# Reading a nanobody interface, change by change

The target is a DUF3158 family protein from Entomomonas: MQNSEQSAYKLAEQIVSSSAEQIASLKGLLKGKGEHEDSALLISHAKYLKPKIFRLMEELLVIVNQPPYTLFDLRMRIQNSAGDNSYLRWRNSDFTLMGVHIWENAMLNPPVRNEQSLKWLNDLAYFEIARLELNKHMSYLSILSKQHKEHLQNLDKVTMVLKKSTEQFKR

The starting binder is a nanobody: QVQLVESGGGLVQPGRSLRLSCAASGYDISSDLMAWYRQAPGKQRELVASIFSDGGTRYADSVKGRFTISRDNGKNTVYLQMNSLKPEDTAVYYCNVQTIDYWGQGTQVTVSS

A model of the two together, with the target as the first chain:
Amino acid sequence: MQNSEQSAYKLAEQIVSSSAEQIASLKGLLKGKGEHEDSALLISHAKYLKPKIFRLMEELLVIVNQPPYTLFDLRMRIQNSAGDNSYLRWRNSDFTLMGVHIWENAMLNPPVRNEQSLKWLNDLAYFEIARLELNKHMSYLSILSKQHKEHLQNLDKVTMVLKKSTEQFKR
Amino acid sequence: QVQLVESGGGLVQPGRSLRLSCAASGYDISSDLMAWYRQAPGKQRELVASIFSDGGTRYADSVKGRFTISRDNGKNTVYLQMNSLKPEDTAVYYCNVQTIDYWGQGTQVTVSS
Repeated sequence: MQNSEQSAYKLAEQIVSSSAEQIASLKGLLKGKGEHEDSALLISHAKYLKPKIFRLMEELLVIVNQPPYTLFDLRMRIQNSAGDNSYLRWRNSDFTLMGVHIWENAMLNPPVRNEQSLKWLNDLAYFEIARLELNKHMSYLSILSKQHKEHLQNLDKVTMVLKKSTEQFKR
Repeated sequence: QVQLVESGGGLVQPGRSLRLSCAASGYDISSDLMAWYRQAPGKQRELVASIFSDGGTRYADSVKGRFTISRDNGKNTVYLQMNSLKPEDTAVYYCNVQTIDYWGQGTQVTVSS
């Protein structure tokens, strides 16, 4: 019997599905009246989700950075600054080059040309899809957080301007 | 100047236990993605266990319930507790730091009656 639950392709699909579920948890928090608390909740929830997406990125690394895929002179890495943005990147095996062209060249120049390498190429194509999806989800959380932080600053400014204006009437 | 030194391998009878250690120097492995791999003669290296930055773990199906990966950040060391060893577990076991793709030299585990 084919063990499809343990295949690298299936594991990568589960990772992407789990990431989408994490992003979907924002759904109910997008309701609001422009209040300070609405944006604060969204910022807090984005902060809660980032480590969960990061863990899924790590799980994808483990799947990709092992045989047979390591035969392709191809490695996946997390590029991050702690606490900020974390992104998945392709690298060659000695980490001297980086970018999606590394994956593209590997796909076009497989180490073996047979039915088994066709299966590996199909897996590697999905790993690129998974990389794109996880990076998109992480980027969305960063953008959401930035936009709501800016909104909170603007709301604070409204309060400060009103306070300053009304104090002028006491003089 | 990164070093990973595996130890704790040896010859044991089936059903016995071993504890492998991977001591890191020149690199702080706390909160890093660490893994144990093994390679039997004539076979490809296979993933055995992973410990993630959040402390979560995953195991190959062939070792699930028998092996436990753990980390002692105070000693900068990752462990693999191997219980109920079988002849099929015979391999060289390697410690790996995934984020820098660095490997130890390996330690031999032989399970034979």

The target site is largely helical, with charged Arg55, Glu58 and Glu59 beside hydrophobic Leu61 and Val62. Loops contribute Asn65, Gln66 and Pro67, while Arg75 and Arg77 lie in strand structure. Numbering is sequential along each chain, without an antibody scheme. All structures and binding outcomes here are computed, not measured.

Each design alters the best one so far, called the parent sequence.

## 1. L33V and T99Y

Binder Leu33, in CDR1, rests against target Glu58, Leu61 and Val62; Thr99, in CDR3, makes a backbone hydrogen bond to target Arg77. What's the likely effect of L33V with T99Y?

Likely a gain in binding, and both changes carry forward. Val33 touches only Glu58, while Tyr99 keeps the backbone bond, meets Leu61 and hydrogen-bonds to Glu58. Binder Tyr37 also bonds to Val62's backbone. The reach of Tyr99 may explain the gain, though neither change is tested alone.

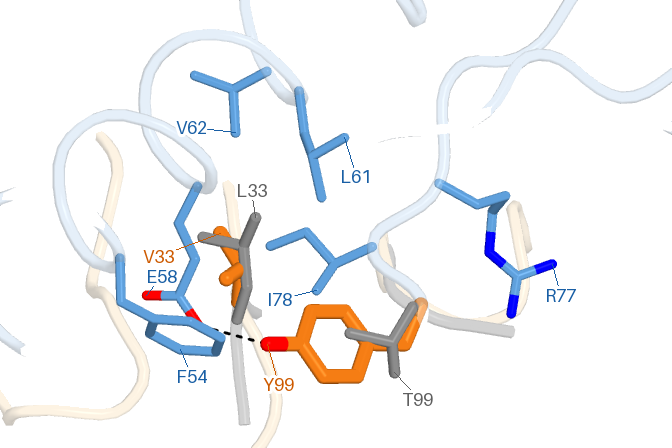
L33V and T99Y near target Glu58, Leu61 and Arg77, with old side chains gray, new ones orange and target residues blue. Each close-up shows one of several predicted models, with close polar atoms joined by dashes; the text follows the consensus of the predictions, so the two can differ.

## 2. S53Y

Binder Ser53, in CDR2, hydrogen-bonds to target Glu58 through both backbone and side chain. Is the S53Y variant a weaker or stronger partner?

Much weaker, the prediction suggests. The binder finds no reliable placement, perhaps because a bulky ring cannot fit where serine does.

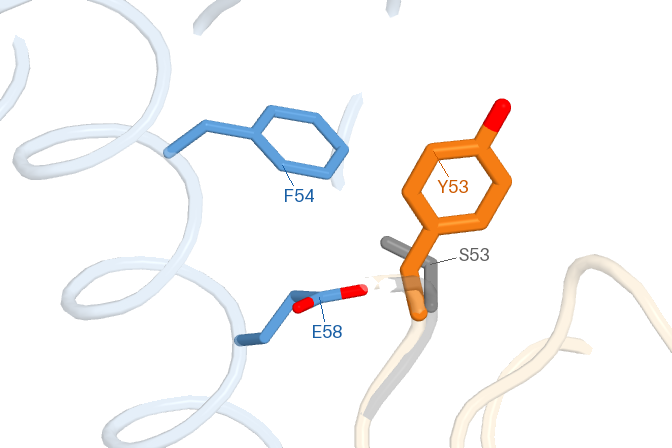
S53Y beside target Phe54 and Glu58.

## 3. F52L

Binder Phe52, in CDR2, lies against target Arg55, Glu58 and Glu59. Assume F52L is introduced: is binding predicted to drop?

No, it's predicted to stay about level. Leucine touches the same residues, suggesting that hydrophobic bulk suffices without a ring. The parent sequence keeps Phe52.

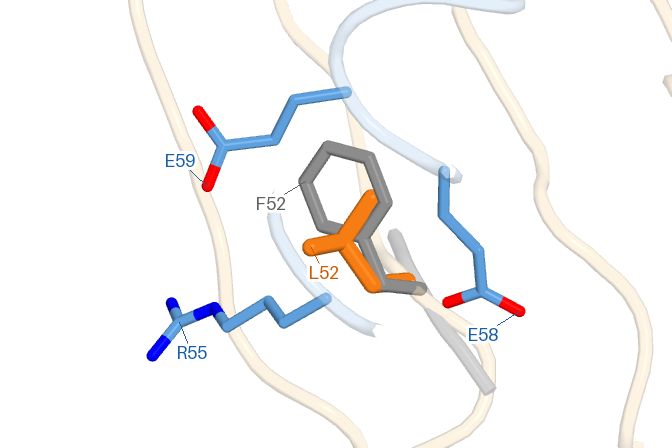
F52L beside target Arg55, Glu58 and Glu59.

## 4. F52E, Q98Y and Y99E

Binder Phe52 and Tyr99 both contact target Glu58; Gln98, in CDR3, touches target Val62 and hydrogen-bonds to Asn65. Would F52E, Q98Y and Y99E be expected to raise or lower binding?

Lower it sharply, most likely. No dependable complex emerges, plausibly because the new glutamates repel Glu58.

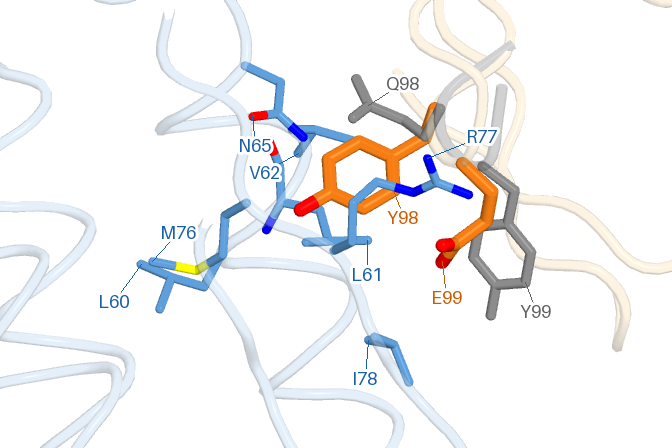
Q98Y and Y99E overlaid on the parent's pose, near target Leu61, Val62 and Asn65.

## 5. V33E, G56N and T57H

Binder Val33 touches target Glu58, while CDR2's Gly56 and Thr57 graze target Arg55. Before V33E, G56N and T57H go on an order sheet, do they hurt binding?

Yes, predicted binding suffers badly, and the binder's placement becomes uncertain. Glu33 may bring negative charge too near Glu58, though the other changes could contribute.

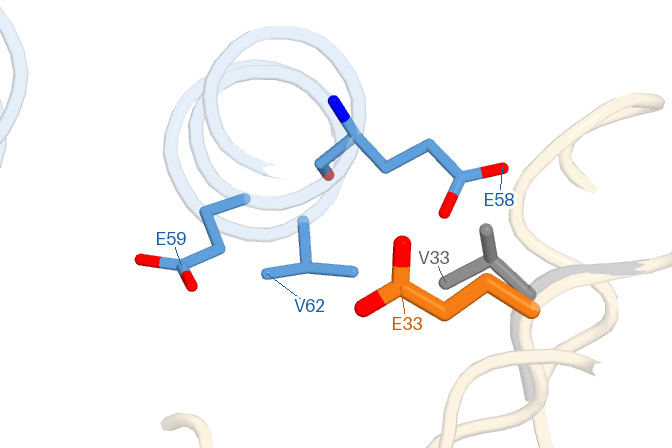
V33E overlaid on the parent's pose, near target Glu58 and Glu59.

## 6. S50K and Y99F

Binder Ser50, in CDR2, skims target Val62, and Tyr99 hydrogen-bonds to target Glu58. What's the likely effect of S50K with Y99F?

Likely a large loss in binding, with no convincing arrangement modelled. Phenylalanine lacks tyrosine's bonding hydroxyl, and lysine may sit poorly beside hydrophobic Val62.

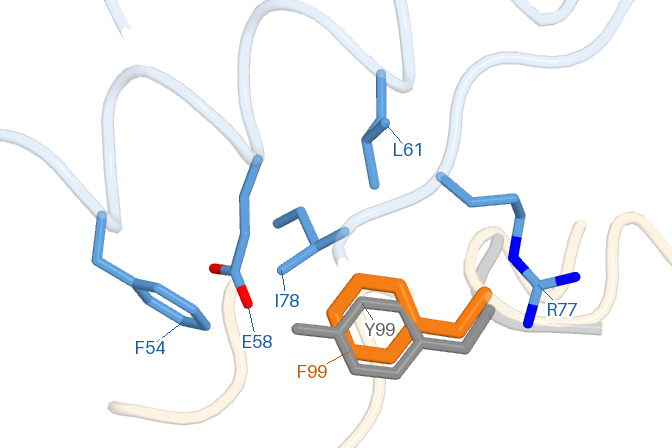
Y99F overlaid on the parent's pose, near target Glu58 and Leu61.

## 7. Q98N and Y99F

Binder Gln98 and Tyr99 hydrogen-bond to target Asn65 and Glu58, respectively. Do Q98N and Y99F make a weaker or stronger partner?

Far weaker, by prediction. The binder shifts, the shorter Asn98 scarcely reaches Asn65, and Phe99 settles against target Leu61, Val62 and Asn65 without bonding to Glu58 or Arg77. The lost bonds probably help position CDR3.

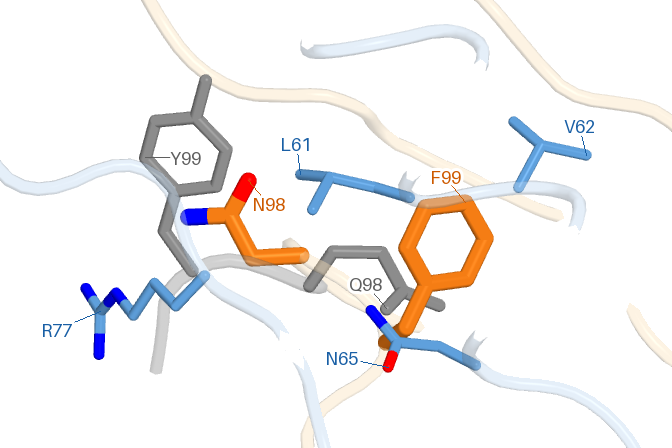
Q98N and Y99F near target Leu61, Val62 and Asn65, with the parent overlaid on the new pose.

## 8. R58K

Binder Arg58, in CDR2, forms a salt bridge with target Glu59 and lies near target Arg55. With R58K, is binding predicted to drop?

No, it's predicted to rise, and the change is kept. Lys58 preserves the salt bridge without the close approach to Arg55, which probably eases repulsion between positive charges.

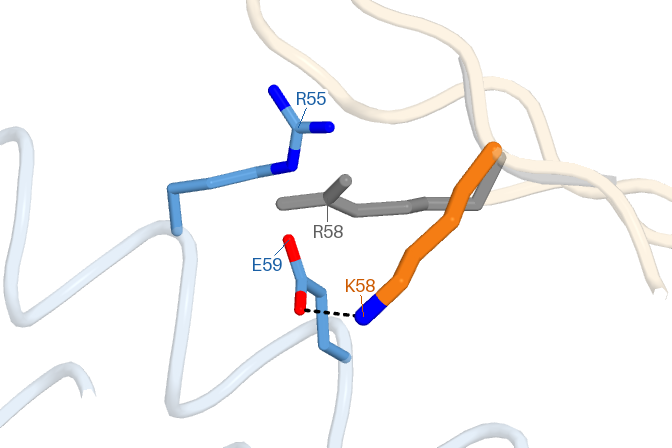
R58K beside target Arg55 and Glu59.

## 9. F52L, Q98L and Y99S

Binder Phe52 covers the target's charged patch, while Gln98 and Tyr99 touch target Leu61 and bond to Asn65 and Glu58, respectively. Would F52L, Q98L and Y99S be expected to raise or lower binding?

Lower it greatly, most likely. Both leucines preserve packing, but the Asn65 bond disappears, Ser99 retains only the backbone bond to target Arg77, and the binder moves. Since F52L alone appears neutral, suspicion falls on CDR3.

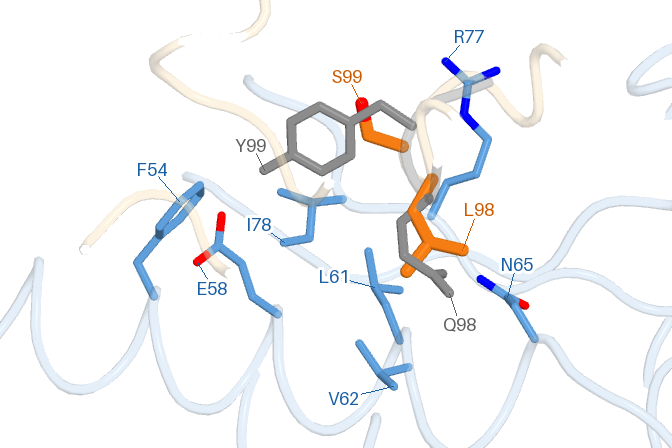
Q98L and Y99S near target Glu58, Leu61 and Asn65.

## 10. Q98F and Y99E

Binder Gln98 bonds to target Asn65, and Tyr99 spans target Glu58 and Leu61. Before anyone orders Q98F with Y99E, does the pair hurt binding?

Yes, modelled binding suffers heavily. The binder is displaced, Phe98 packs without the Asn65 bond, and Glu99 keeps only the backbone bond to target Arg77. Repulsion from Glu58 may add to the loss.

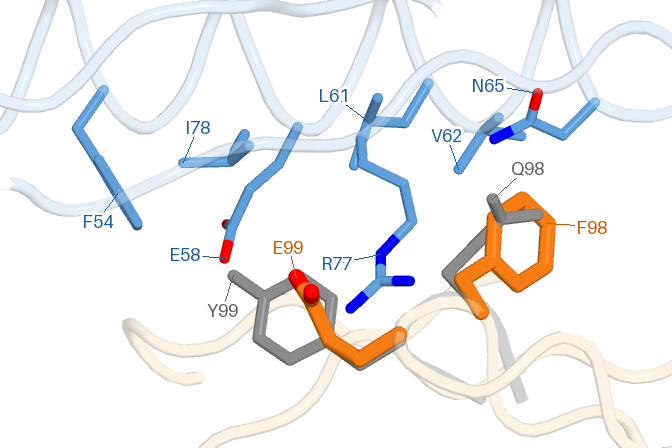
Q98F and Y99E near target Glu58, Asn65 and Arg77.

## 11. V33W, A35F and K58R

In the binder's CDR1, Val33 touches target Glu58 and Ala35 brushes target Val62; binder Lys58 pairs with target Glu59. What's the likely effect of V33W, A35F and K58R?

Likely a steep loss in binding, without a trustworthy placement. The large rings may crowd the helix, and K58R reverses an earlier gain.

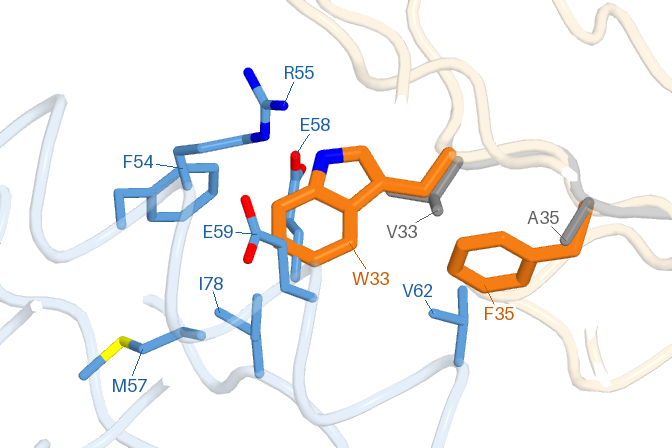
V33W and A35F overlaid on the parent's pose, near target Glu58 and Val62.

## 12. V33A, G56R and Y99F

Binder Val33 and Tyr99 contact target Glu58, and Gly56 lightly touches target Arg55. Do V33A, G56R and Y99F make a weaker or stronger partner?

A much weaker one is predicted, with no clear docking position. Reduced packing, the missing hydroxyl and added positive charge near Arg55 are all possible causes.

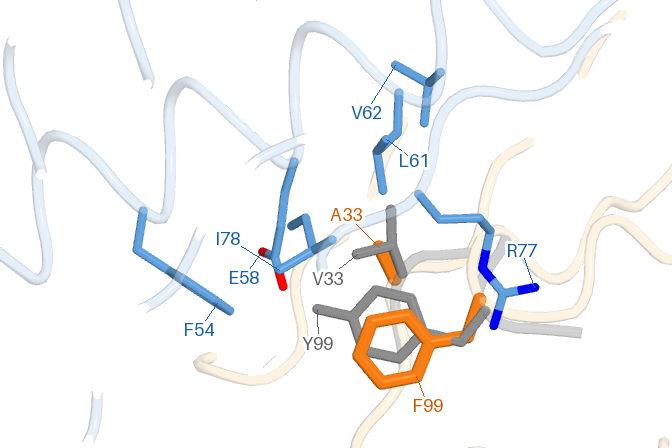
V33A and Y99F overlaid on the parent's pose, near target Glu58 and Leu61.

## 13. D28N, Q98K and D101Y

Binder Asp28, in CDR1, has no lasting target contact, and Gln98 bonds to target Asn65. CDR3's Asp101 forms a salt bridge with target Arg75 and touches Phe95. Assume D28N, Q98K and D101Y are introduced: is binding predicted to drop?

No, it's predicted to rise, and all three join the parent sequence. Asn28 still makes no steady contact. Lys98 touches target Val62 and hydrogen-bonds with Asn65, while Tyr101 trades the salt bridge for packing against target Asn65, Thr70 and Arg75, plus a hydrogen bond to Thr70. Binder Tyr37 now bonds to target Gln66 instead of Val62, and Tyr99 loses its bond to target Arg77. The new packing may outweigh these losses, but no single change can be credited.

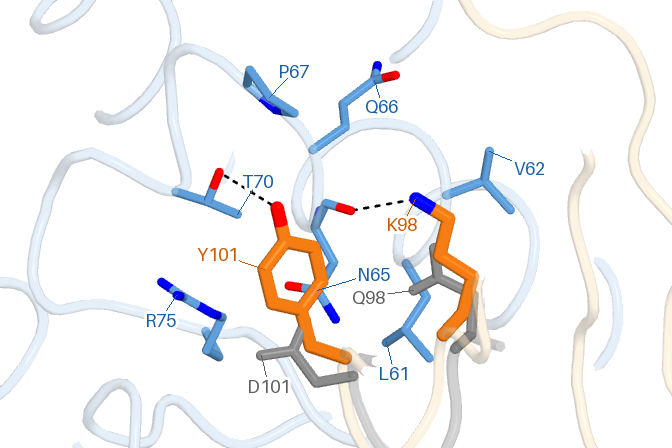
Q98K and D101Y near target Asn65, Thr70 and Arg75.

## 14. F52G, Y99F and Y101R

Binder Phe52 lies across the target helix, while Tyr99 and Tyr101 bond to target Glu58 and Thr70, respectively. Would F52G, Y99F and Y101R be expected to raise or lower binding?

Lower it substantially, most likely, leaving no well-defined complex. Glycine removes a packing surface, phenylalanine drops a hydroxyl, and Arg101 may repel target Arg75.

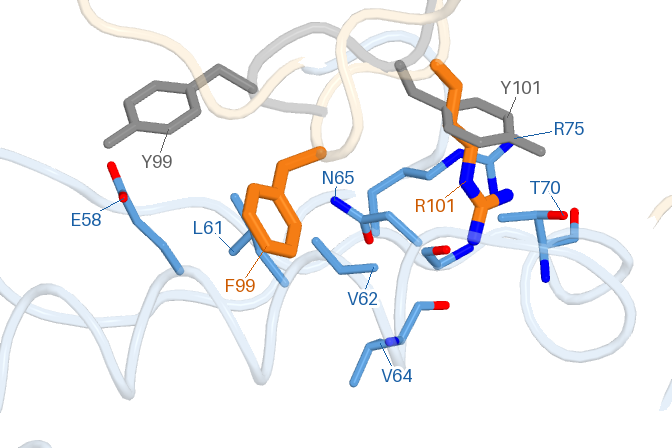
Y99F and Y101R overlaid on the parent's pose, near target Glu58, Thr70 and Arg75.

## 15. S53Q

Binder Ser53 still hydrogen-bonds to target Glu58. Before S53Q goes on an order sheet, does it hurt binding?

Yes, predicted binding suffers severely. Gln53 holds no steady target contact, and binder Tyr99 stops packing against Glu58. As with tyrosine here, the side chain seems too long for serine's close bonding geometry.

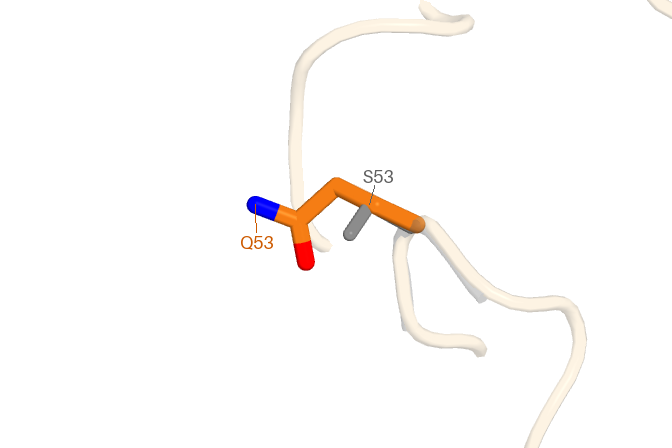
S53Q, with the parent overlaid on the new pose.

## 16. D54E, G56A and Y101L

Binder Asp54, in CDR2, forms a salt bridge with target Arg55, which binder Gly56 grazes; Tyr101 bonds to target Thr70. What's the likely effect of D54E, G56A and Y101L?

Likely a major loss in binding, with the placement unresolved. Leucine cannot supply tyrosine's hydrogen bond, and the CDR2 changes may disturb the salt bridge.

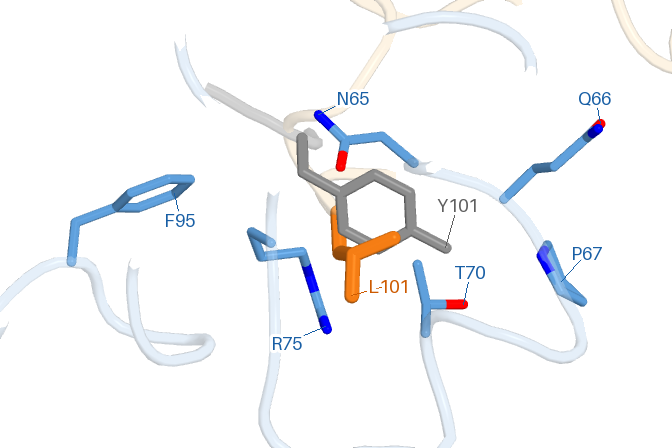
Y101L overlaid on the parent's pose, near target Asn65, Thr70 and Arg75.

## 17. S53T, K98G and Y99F

Binder Ser53 and Tyr99 bond to target Glu58, and Lys98 to target Asn65. Do S53T, K98G and Y99F make a weaker or stronger partner?

Far weaker, as modelled. Thr53 preserves serine's bonds, but Gly98 loses target Val62 and Asn65. Phe99 packs against target Phe54, Glu58 and Ile78 and regains the Arg77 backbone bond, yet forfeits the Glu58 bond. The CDR3 changes look the likelier cause.

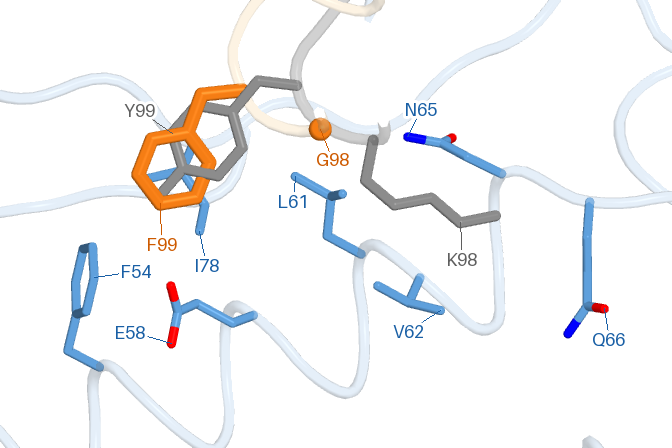
K98G and Y99F near target Glu58, Val62 and Asn65.

## What this target wants

Design 13 is the best overall, predicted to bind far better than the start. It carries D28N, L33V, R58K, Q98K, T99Y and D101Y: QVQLVESGGGLVQPGRSLRLSCAASGYNISSDVMAWYRQAPGKQRELVASIFSDGGTKYADSVKGRFTISRDNGKNTVYLQMNSLKPEDTAVYYCNVKYIYYWGQGTQVTVSS

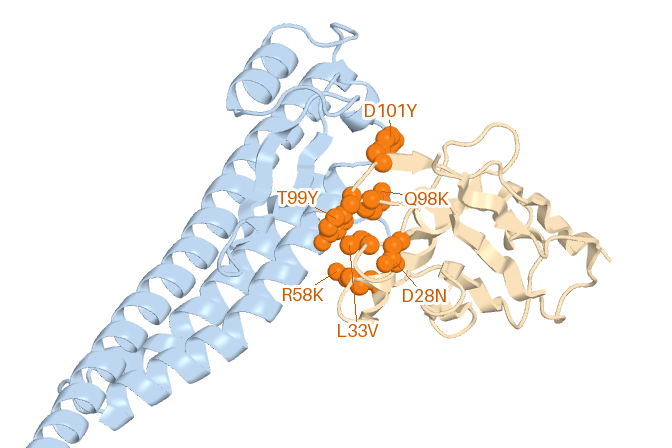
The final complex, with the target pale blue, the binder pale orange and side chains that differ from the start as orange spheres.

The predictions favor hydrogen bonds to target Glu58 from a small hydroxyl residue at binder position 53 and tyrosine at 99. Every design replacing Tyr99 fares much worse, though always alongside other changes.

They also favor compact valine at binder position 33 and phenylalanine or leucine at 52, with binder Asp54 and Lys58 complementing target Arg55 and Glu59. In CDR3, the preferred combination is a long polar side chain at 98 reaching target Asn65 and tyrosine at 101 reaching target Thr70.

The same predictions argue against large residues at binder position 53 and, less directly, against bulky rings at 33 and 35, acids facing target Glu58, and positive charges crowding target Arg55 or Arg75.